# Side-chain replacements in a nanobody against UPF0235 protein DRH97_03370

The target was UPF0235 protein DRH97_03370 from Chloroflexota.

Target sequence: MRFAWRSRTVRHITTGDIVADEERSRITARIQPNARRSEVMGFTAGVLQVRIAAPPIKGKANDELMRLLSDVLGVSKSNLAIEKGITGRKKTIVITGLGQDRVVTLLKGH

Starting nanobody (the binder, numbered sequentially along its chain): EVQVVESGGGLVQPGGSLRLSCAASGFPSGISILWMAWYRQAPGNQHERVAIIRIDGSIDYRDSVKGRFTISRDNAKNTGYLQMNSLKSEDTAVYYCATADKGPGPKIRVEYYWGQGTQVTVSS

All structures and outcomes here were predicted by computation, and none was checked by experiment.

## CDR3 and the surface around target M41 and D71

The first mutant, K107A+Y112H, was compared with the starting nanobody as the reference. Binder K107 had rested on target M41, close to the like charge of target R51, and binder Y112 had both touched and hydrogen-bonded to target D71. The mutant was far superior by the score and became the reference. In a shifted pose, A107 met target E39 and M41, H112 stayed against target D71, and binder Y39 reached target W5. Relief of the repulsion near R51 may have helped, although neither replacement was tested alone.

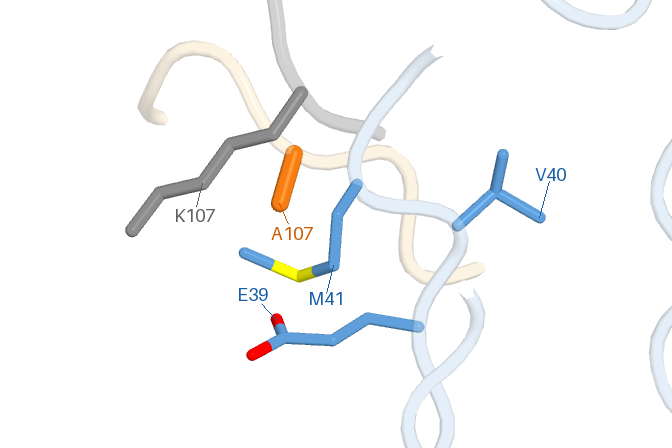
K107A is shown with the old side chain in gray, the new one in orange, and target E39, V40 and M41 in blue. These views use one predicted model apiece and draw its polar contacts as dashes; the text follows the consensus of the predictions, so the two can differ.

W35M+R109D replaced a CDR1 tryptophan, which lay against target W5 and G74 and hydrogen-bonded to the backbone of target D71, and a CDR3 arginine beside target R37. By the score this mutant was far inferior, and it was dropped. It could not be placed reliably on the target, so its contacts were unknown. Methionine lacks the broad ring and hydrogen-bond donor of tryptophan, a plausible cost, but the charge reversal could also have contributed.

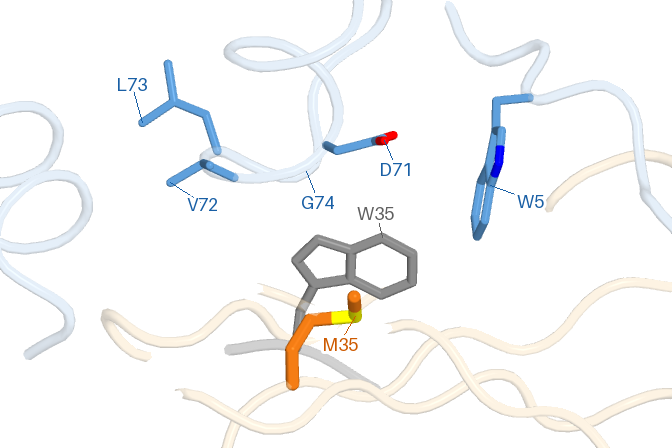
W35M is laid onto the earlier pose, with target W5, D71 and G74 among the residues drawn.

D101I altered a CDR3 aspartate that had no consistent contact with the target. The mutant proved superior by the score and became the reference. I101 made no consistent contact either, while the pose shifted and binder Y39 left target W5. The contacts did not explain the gain, which may have arisen indirectly through the shape of the loop.

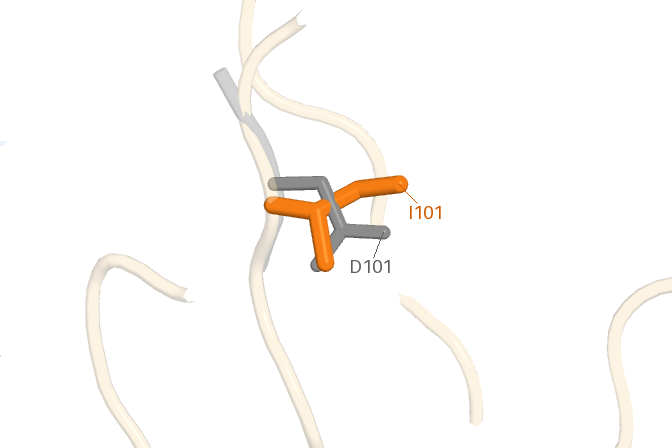
D101I is shown with no target residue near enough to be drawn.

In A107V+H112R, the outgoing alanine touched target M41 and the histidine lay against target D71. This pair was superior by the score and was carried forward in the reference. V107 covered both E39 and M41 of the target, and R112 formed a salt bridge with target D71. Valine offers more nonpolar surface without restoring a positive charge, and arginine complements an acidic partner, so either or both could have been responsible.

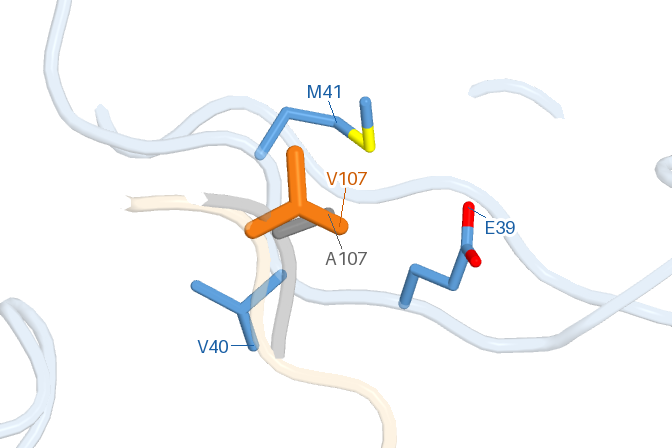
A107V is shown beside target E39, V40 and M41.

## CDR2 and the rim of the interface

L34Q+I52N exchanged two nonpolar binder residues for amides. L34 had only grazed target G109, whereas I52 had sat on target G74. The result was far inferior by the score, and the reference stood. Q34 hydrogen-bonded to the backbone of target V72, and N52 to that of target G74. A polar group must shed water to enter an interface, and these new bonds may not have repaid that cost.

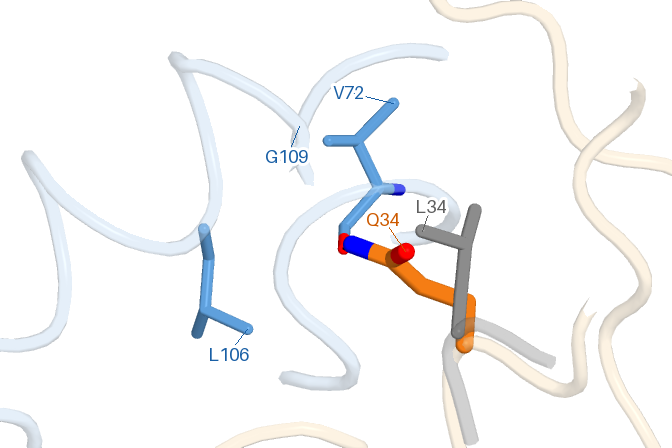
L34Q appears with target V72, L106 and G109.

D60Y+K102L concerned two peripheral binder residues, D60 brushing target G97 and K102 brushing target G109. It was rejected as far inferior by the score. Y60 found no lasting partner, while L102 settled against target G109 and binder L34 gained contact with target V72. Nothing in these contacts accounted for so large a decline.

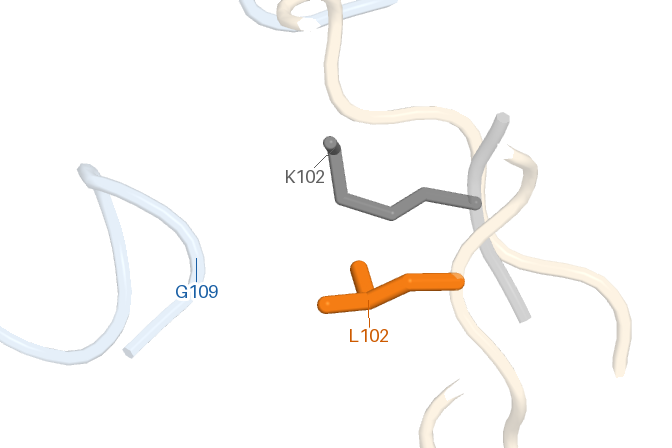
Binder replacement K102L is shown next to target G109.

D56E+R112E changed two binder residues engaged in salt bridges. D56 paired with target R102 and touched target L106, and R112 paired with target D71. Far inferior by the score, the mutant was set aside. E56 retained both of its partners, but E112 put a negative charge next to target D71. Turning that attraction into repulsion was the likelier cause, although a cost from the longer side chain at 56 could not be excluded.

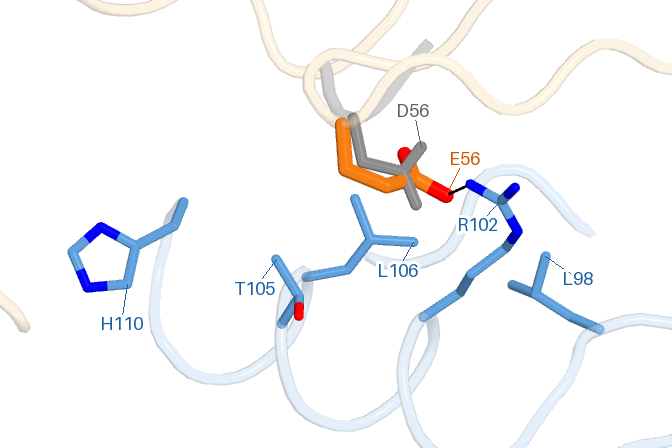
D56E is shown among target L98, R102, T105, L106 and H110.

I55V+D56V placed two valines in CDR2, where I55 had leaned on target H110 and D56 had paired with target R102. The mutant was inferior by the score and was not kept. The pose moved, V55 only skimmed target L106 and H110, and binder R54 lost contact with target L106. V56 touched target R102, T105 and L106 but could form no salt bridge. Its added contact apparently did not make up for the missing charge pair and the looser fit nearby.

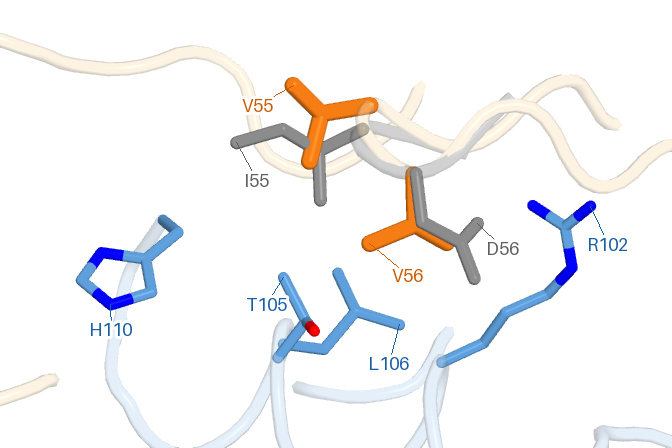
I55V+D56V is shown near target R102, T105, L106 and H110, with the old binder laid onto the new pose.

## Binder positions 108 to 110 and the neighboring loops

I108T+R109Y altered adjacent CDR3 residues. I108 nestled against target V40, V72 and L107 and shared a main-chain hydrogen bond with V40. R109, though close to the positive target R37, formed a salt bridge with target E39 in this reference. The score placed the mutant as far inferior, leaving the reference unchanged. T108 kept the main-chain bond but lost all three nonpolar contacts, and Y109 touched only target R37. Threonine was probably too small and polar for that hydrophobic patch, and the lost salt bridge may have added to the penalty.

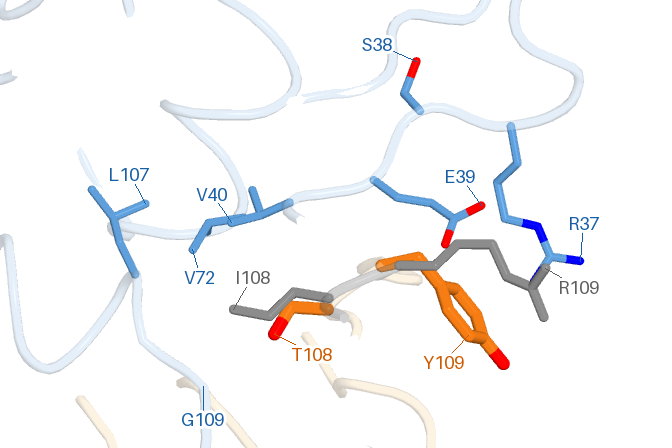
I108T+R109Y is shown with target residues including R37, E39, V40, V72 and L107.

In D56T+V110I, the binder gave up the aspartate paired with target R102 and enlarged the valine lying on target D71 and V72. This combination was far inferior by the score and was discarded. T56 hydrogen-bonded through its backbone to target R102 and touched target R102, T105 and L106, while I110 kept the same partners as valine. The missing salt bridge was a plausible cause, but an unchanged set of partners did not rule out crowding at 110.

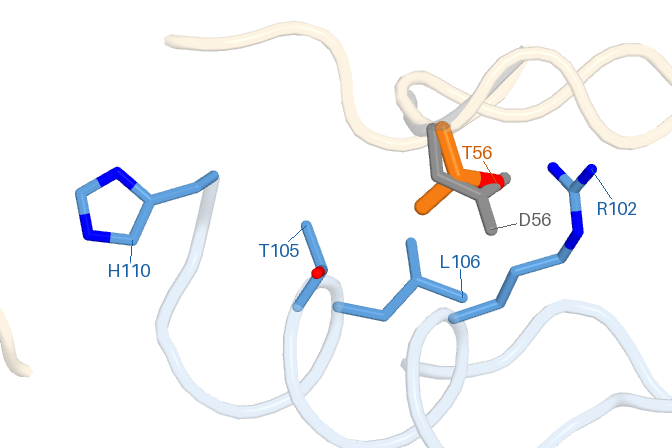
D56T is shown near target R102, T105, L106 and H110, with the old binder superimposed on the new pose.

W35H+R109Y replaced the tryptophan spanning target G74 and the D71 backbone, together with the arginine paired with target E39. The reference was retained, since the mutant was far inferior by the score. In a shifted pose, H35 reproduced both contacts of the tryptophan, while Y109 lay on target R37 without reaching E39. The smaller ring at 35 may have filled its site less well, but its effect could not be separated from the loss of the charge pair.

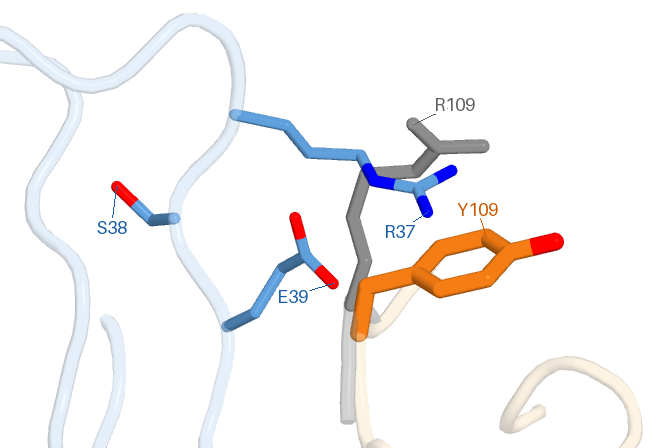
R109Y is shown beside target R37, S38 and E39, with the old binder laid onto the new pose.

L34R+R109Y combined the same replacement of the partner of target E39 with a change to the leucine that grazed target G109. It was inferior by the score and went no further. R34 hydrogen-bonded to the backbone of target V72 and L106, and Y109 again touched only target R37. The pose shifted, and binder R54 parted from target L106. The decline was milder than in the other R109Y mutants, suggesting either that R34 compensated in part or that I108T and W35H had carried costs of their own.

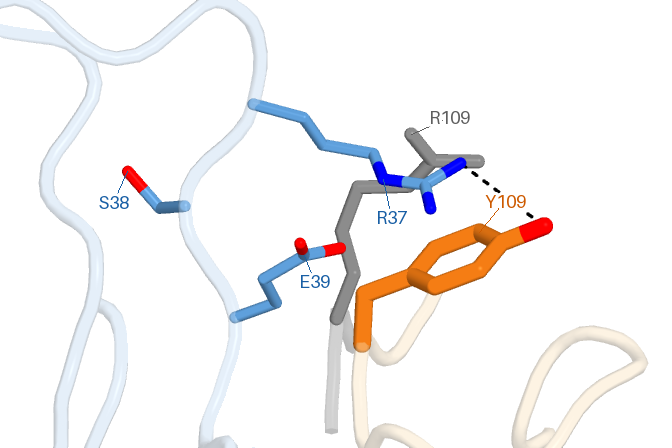
R109Y and target R37, S38 and E39 are drawn with the old binder overlaid on this mutant's pose.

I52N+R109Q put amides in place of the isoleucine on target G74 and the arginine beside target R37 and E39. By the score it was inferior, so the reference remained. N52 hydrogen-bonded to the backbone of target G74, and Q109 hydrogen-bonded to target R37 while still touching E39. Binder R54 and D56 both lost contact with target L106. Glutamine removed a repulsion but also a salt bridge, and any benefit may have been outweighed by the looser fit of CDR2.

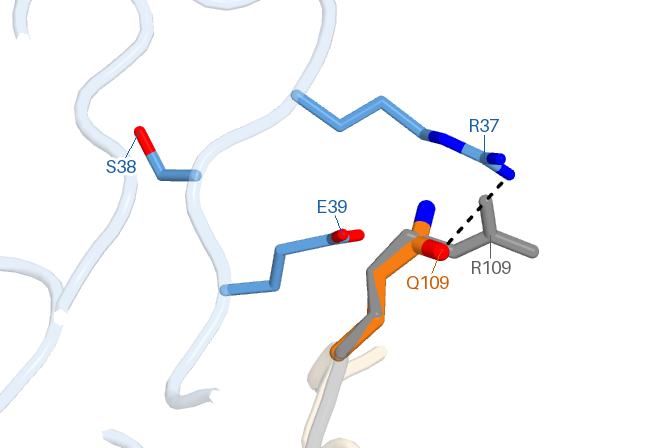
R109Q is shown alongside target R37, S38 and E39.

I55H+V110D changed two aliphatic binder residues, I55 against target H110 and V110 against target D71 and V72. The mutant was far inferior by the score and was not adopted. No dependable model of its complex emerged. In the reference arrangement, an aspartate at 110 would have faced an acidic side chain and a hydrophobic one, a likely mismatch, though the histidine might also have mattered.

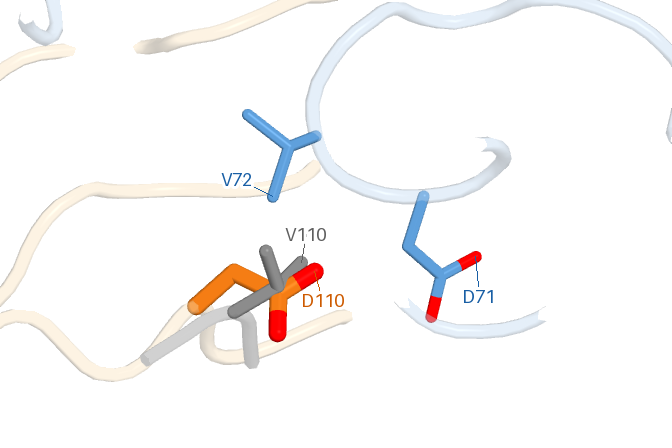
V110D is laid onto the earlier pose beside target D71 and V72.

D56W+I108K brought a bulky ring to the position paired with target R102 and a charge to the one contacting target V40, V72 and L107. It too was far inferior by the score and was dropped. Its placement was too uncertain to assign contacts. Loss of the salt bridge, crowding by tryptophan and burial of a lysine among nonpolar groups were all possible reasons.

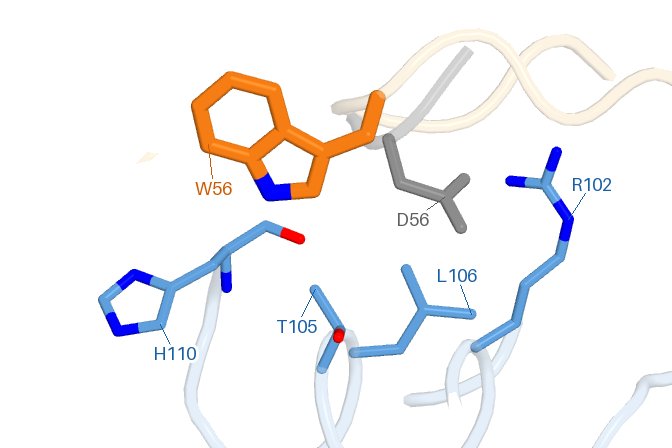
D56W is laid onto the earlier pose near target R102, T105, L106 and H110.

S58P+I108R replaced a serine that touched target R102 and, again, the isoleucine on the hydrophobic patch around target V40. The outcome was far inferior by the score, and the reference held. The prediction gave no trustworthy pose. Arginine, like lysine, probably suited this patch poorly, while proline may separately have distorted the CDR2 backbone.

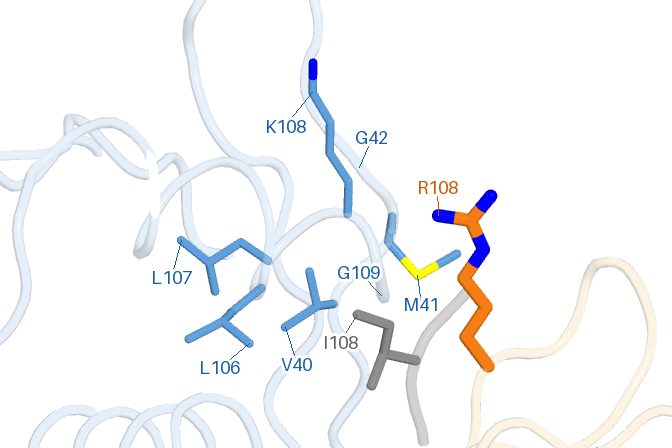
I108R is laid onto the earlier pose among target residues including V40, M41, L106 and L107.

K102R+I108T altered the binder lysine that brushed target G109 and the isoleucine seated on target V40, V72 and L107. Being far inferior by the score, it was not carried forward. The new arginine lay against target G109 and hydrogen-bonded to its backbone. T108 kept the main-chain bond to target V40 but otherwise touched only V72, and binder I55 lost target H110. Both I108T mutants thus fared badly with the main-chain bond intact, which suggested, without isolating it, a need for the nonpolar side chain.

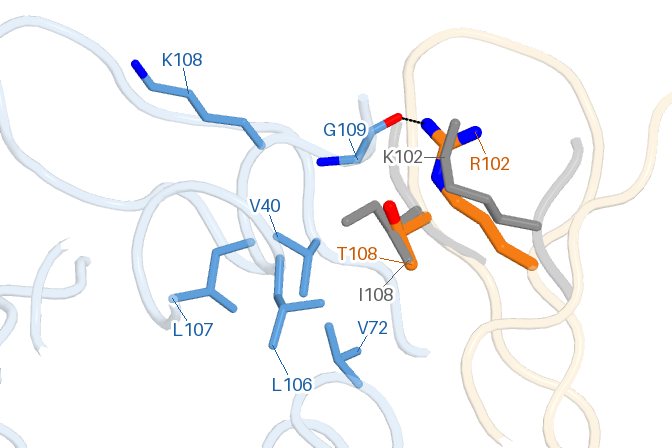
K102R+I108T is shown with target residues including V40, V72, L107 and G109.

## CDR2 at the backbone of target L73 and G74

R54T shortened a binder arginine that hydrogen-bonded to the backbone of target L73 and G74 and lay along target L98 and L106. This single replacement was far inferior by the score and was rejected. T54 made only a glancing contact with target R102. As the pose shifted, binder W35 left target G74, binder I55 left target H110, and binder D56 traded contact with target L106 for closer packing on R102. The arginine probably anchored this region by combining a long aliphatic stem with a hydrogen-bonding tip, a reach that threonine could not match.

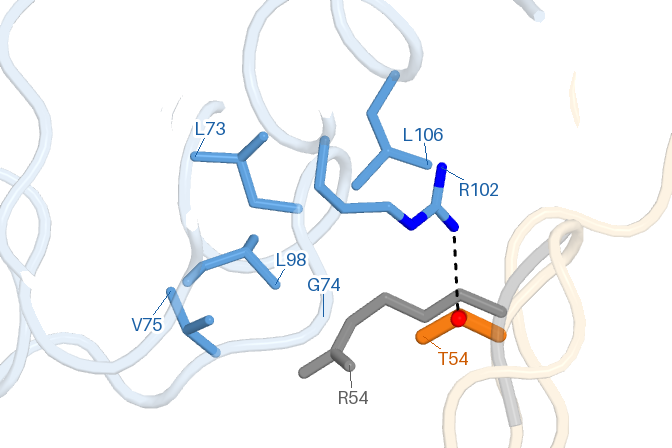
R54T is shown with target L73, G74, V75, L98, R102 and L106.

## The interface as a whole

The best design carried D101I+K107V+Y112R relative to the starting nanobody. It was far superior to the start by the score, and its interface was predicted with confidence.

Final sequence: EVQVVESGGGLVQPGGSLRLSCAASGFPSGISILWMAWYRQAPGNQHERVAIIRIDGSIDYRDSVKGRFTISRDNAKNTGYLQMNSLKSEDTAVYYCATAIKGPGPVIRVERYWGQGTQVTVSS

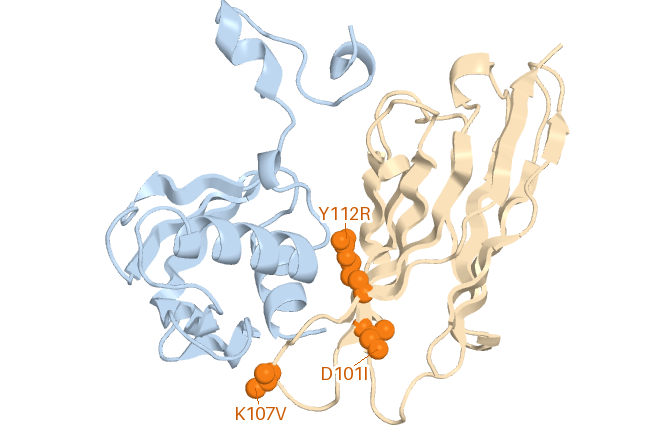
The final complex is shown with the target in pale blue, the binder in pale orange and the side chains that differ from the start as orange spheres.

In the binder's CDR3, the predictions favored a nonpolar core: V107 on target E39 and M41, I108 on target V40, V72 and L107, and V110 on target D71 and V72. Arginines at 109 and 112 complemented target E39 and D71. Isoleucine was preferred to aspartate at 101, despite making no consistent contact.

In CDR2, the predictions favored the long R54, the only contact residue tested alone, together with nonpolar I52 and I55 and a short acidic D56 facing target R102. Binder W35 supplied a large aromatic ring over target G74, whose backbone also accepted a hydrogen bond from the unvaried framework residue R49.

The predictions disfavored mutants with polar or charged residues at binder position 108, acidic residues at 110 or 112 near target D71, smaller side chains at 35 or 54, or broken salt bridges at 56 or 109. Most of these preferences were inferred from paired replacements. Across the series, new hydrogen bonds did not rescue mutants that had given up nonpolar contact or a complementary charge.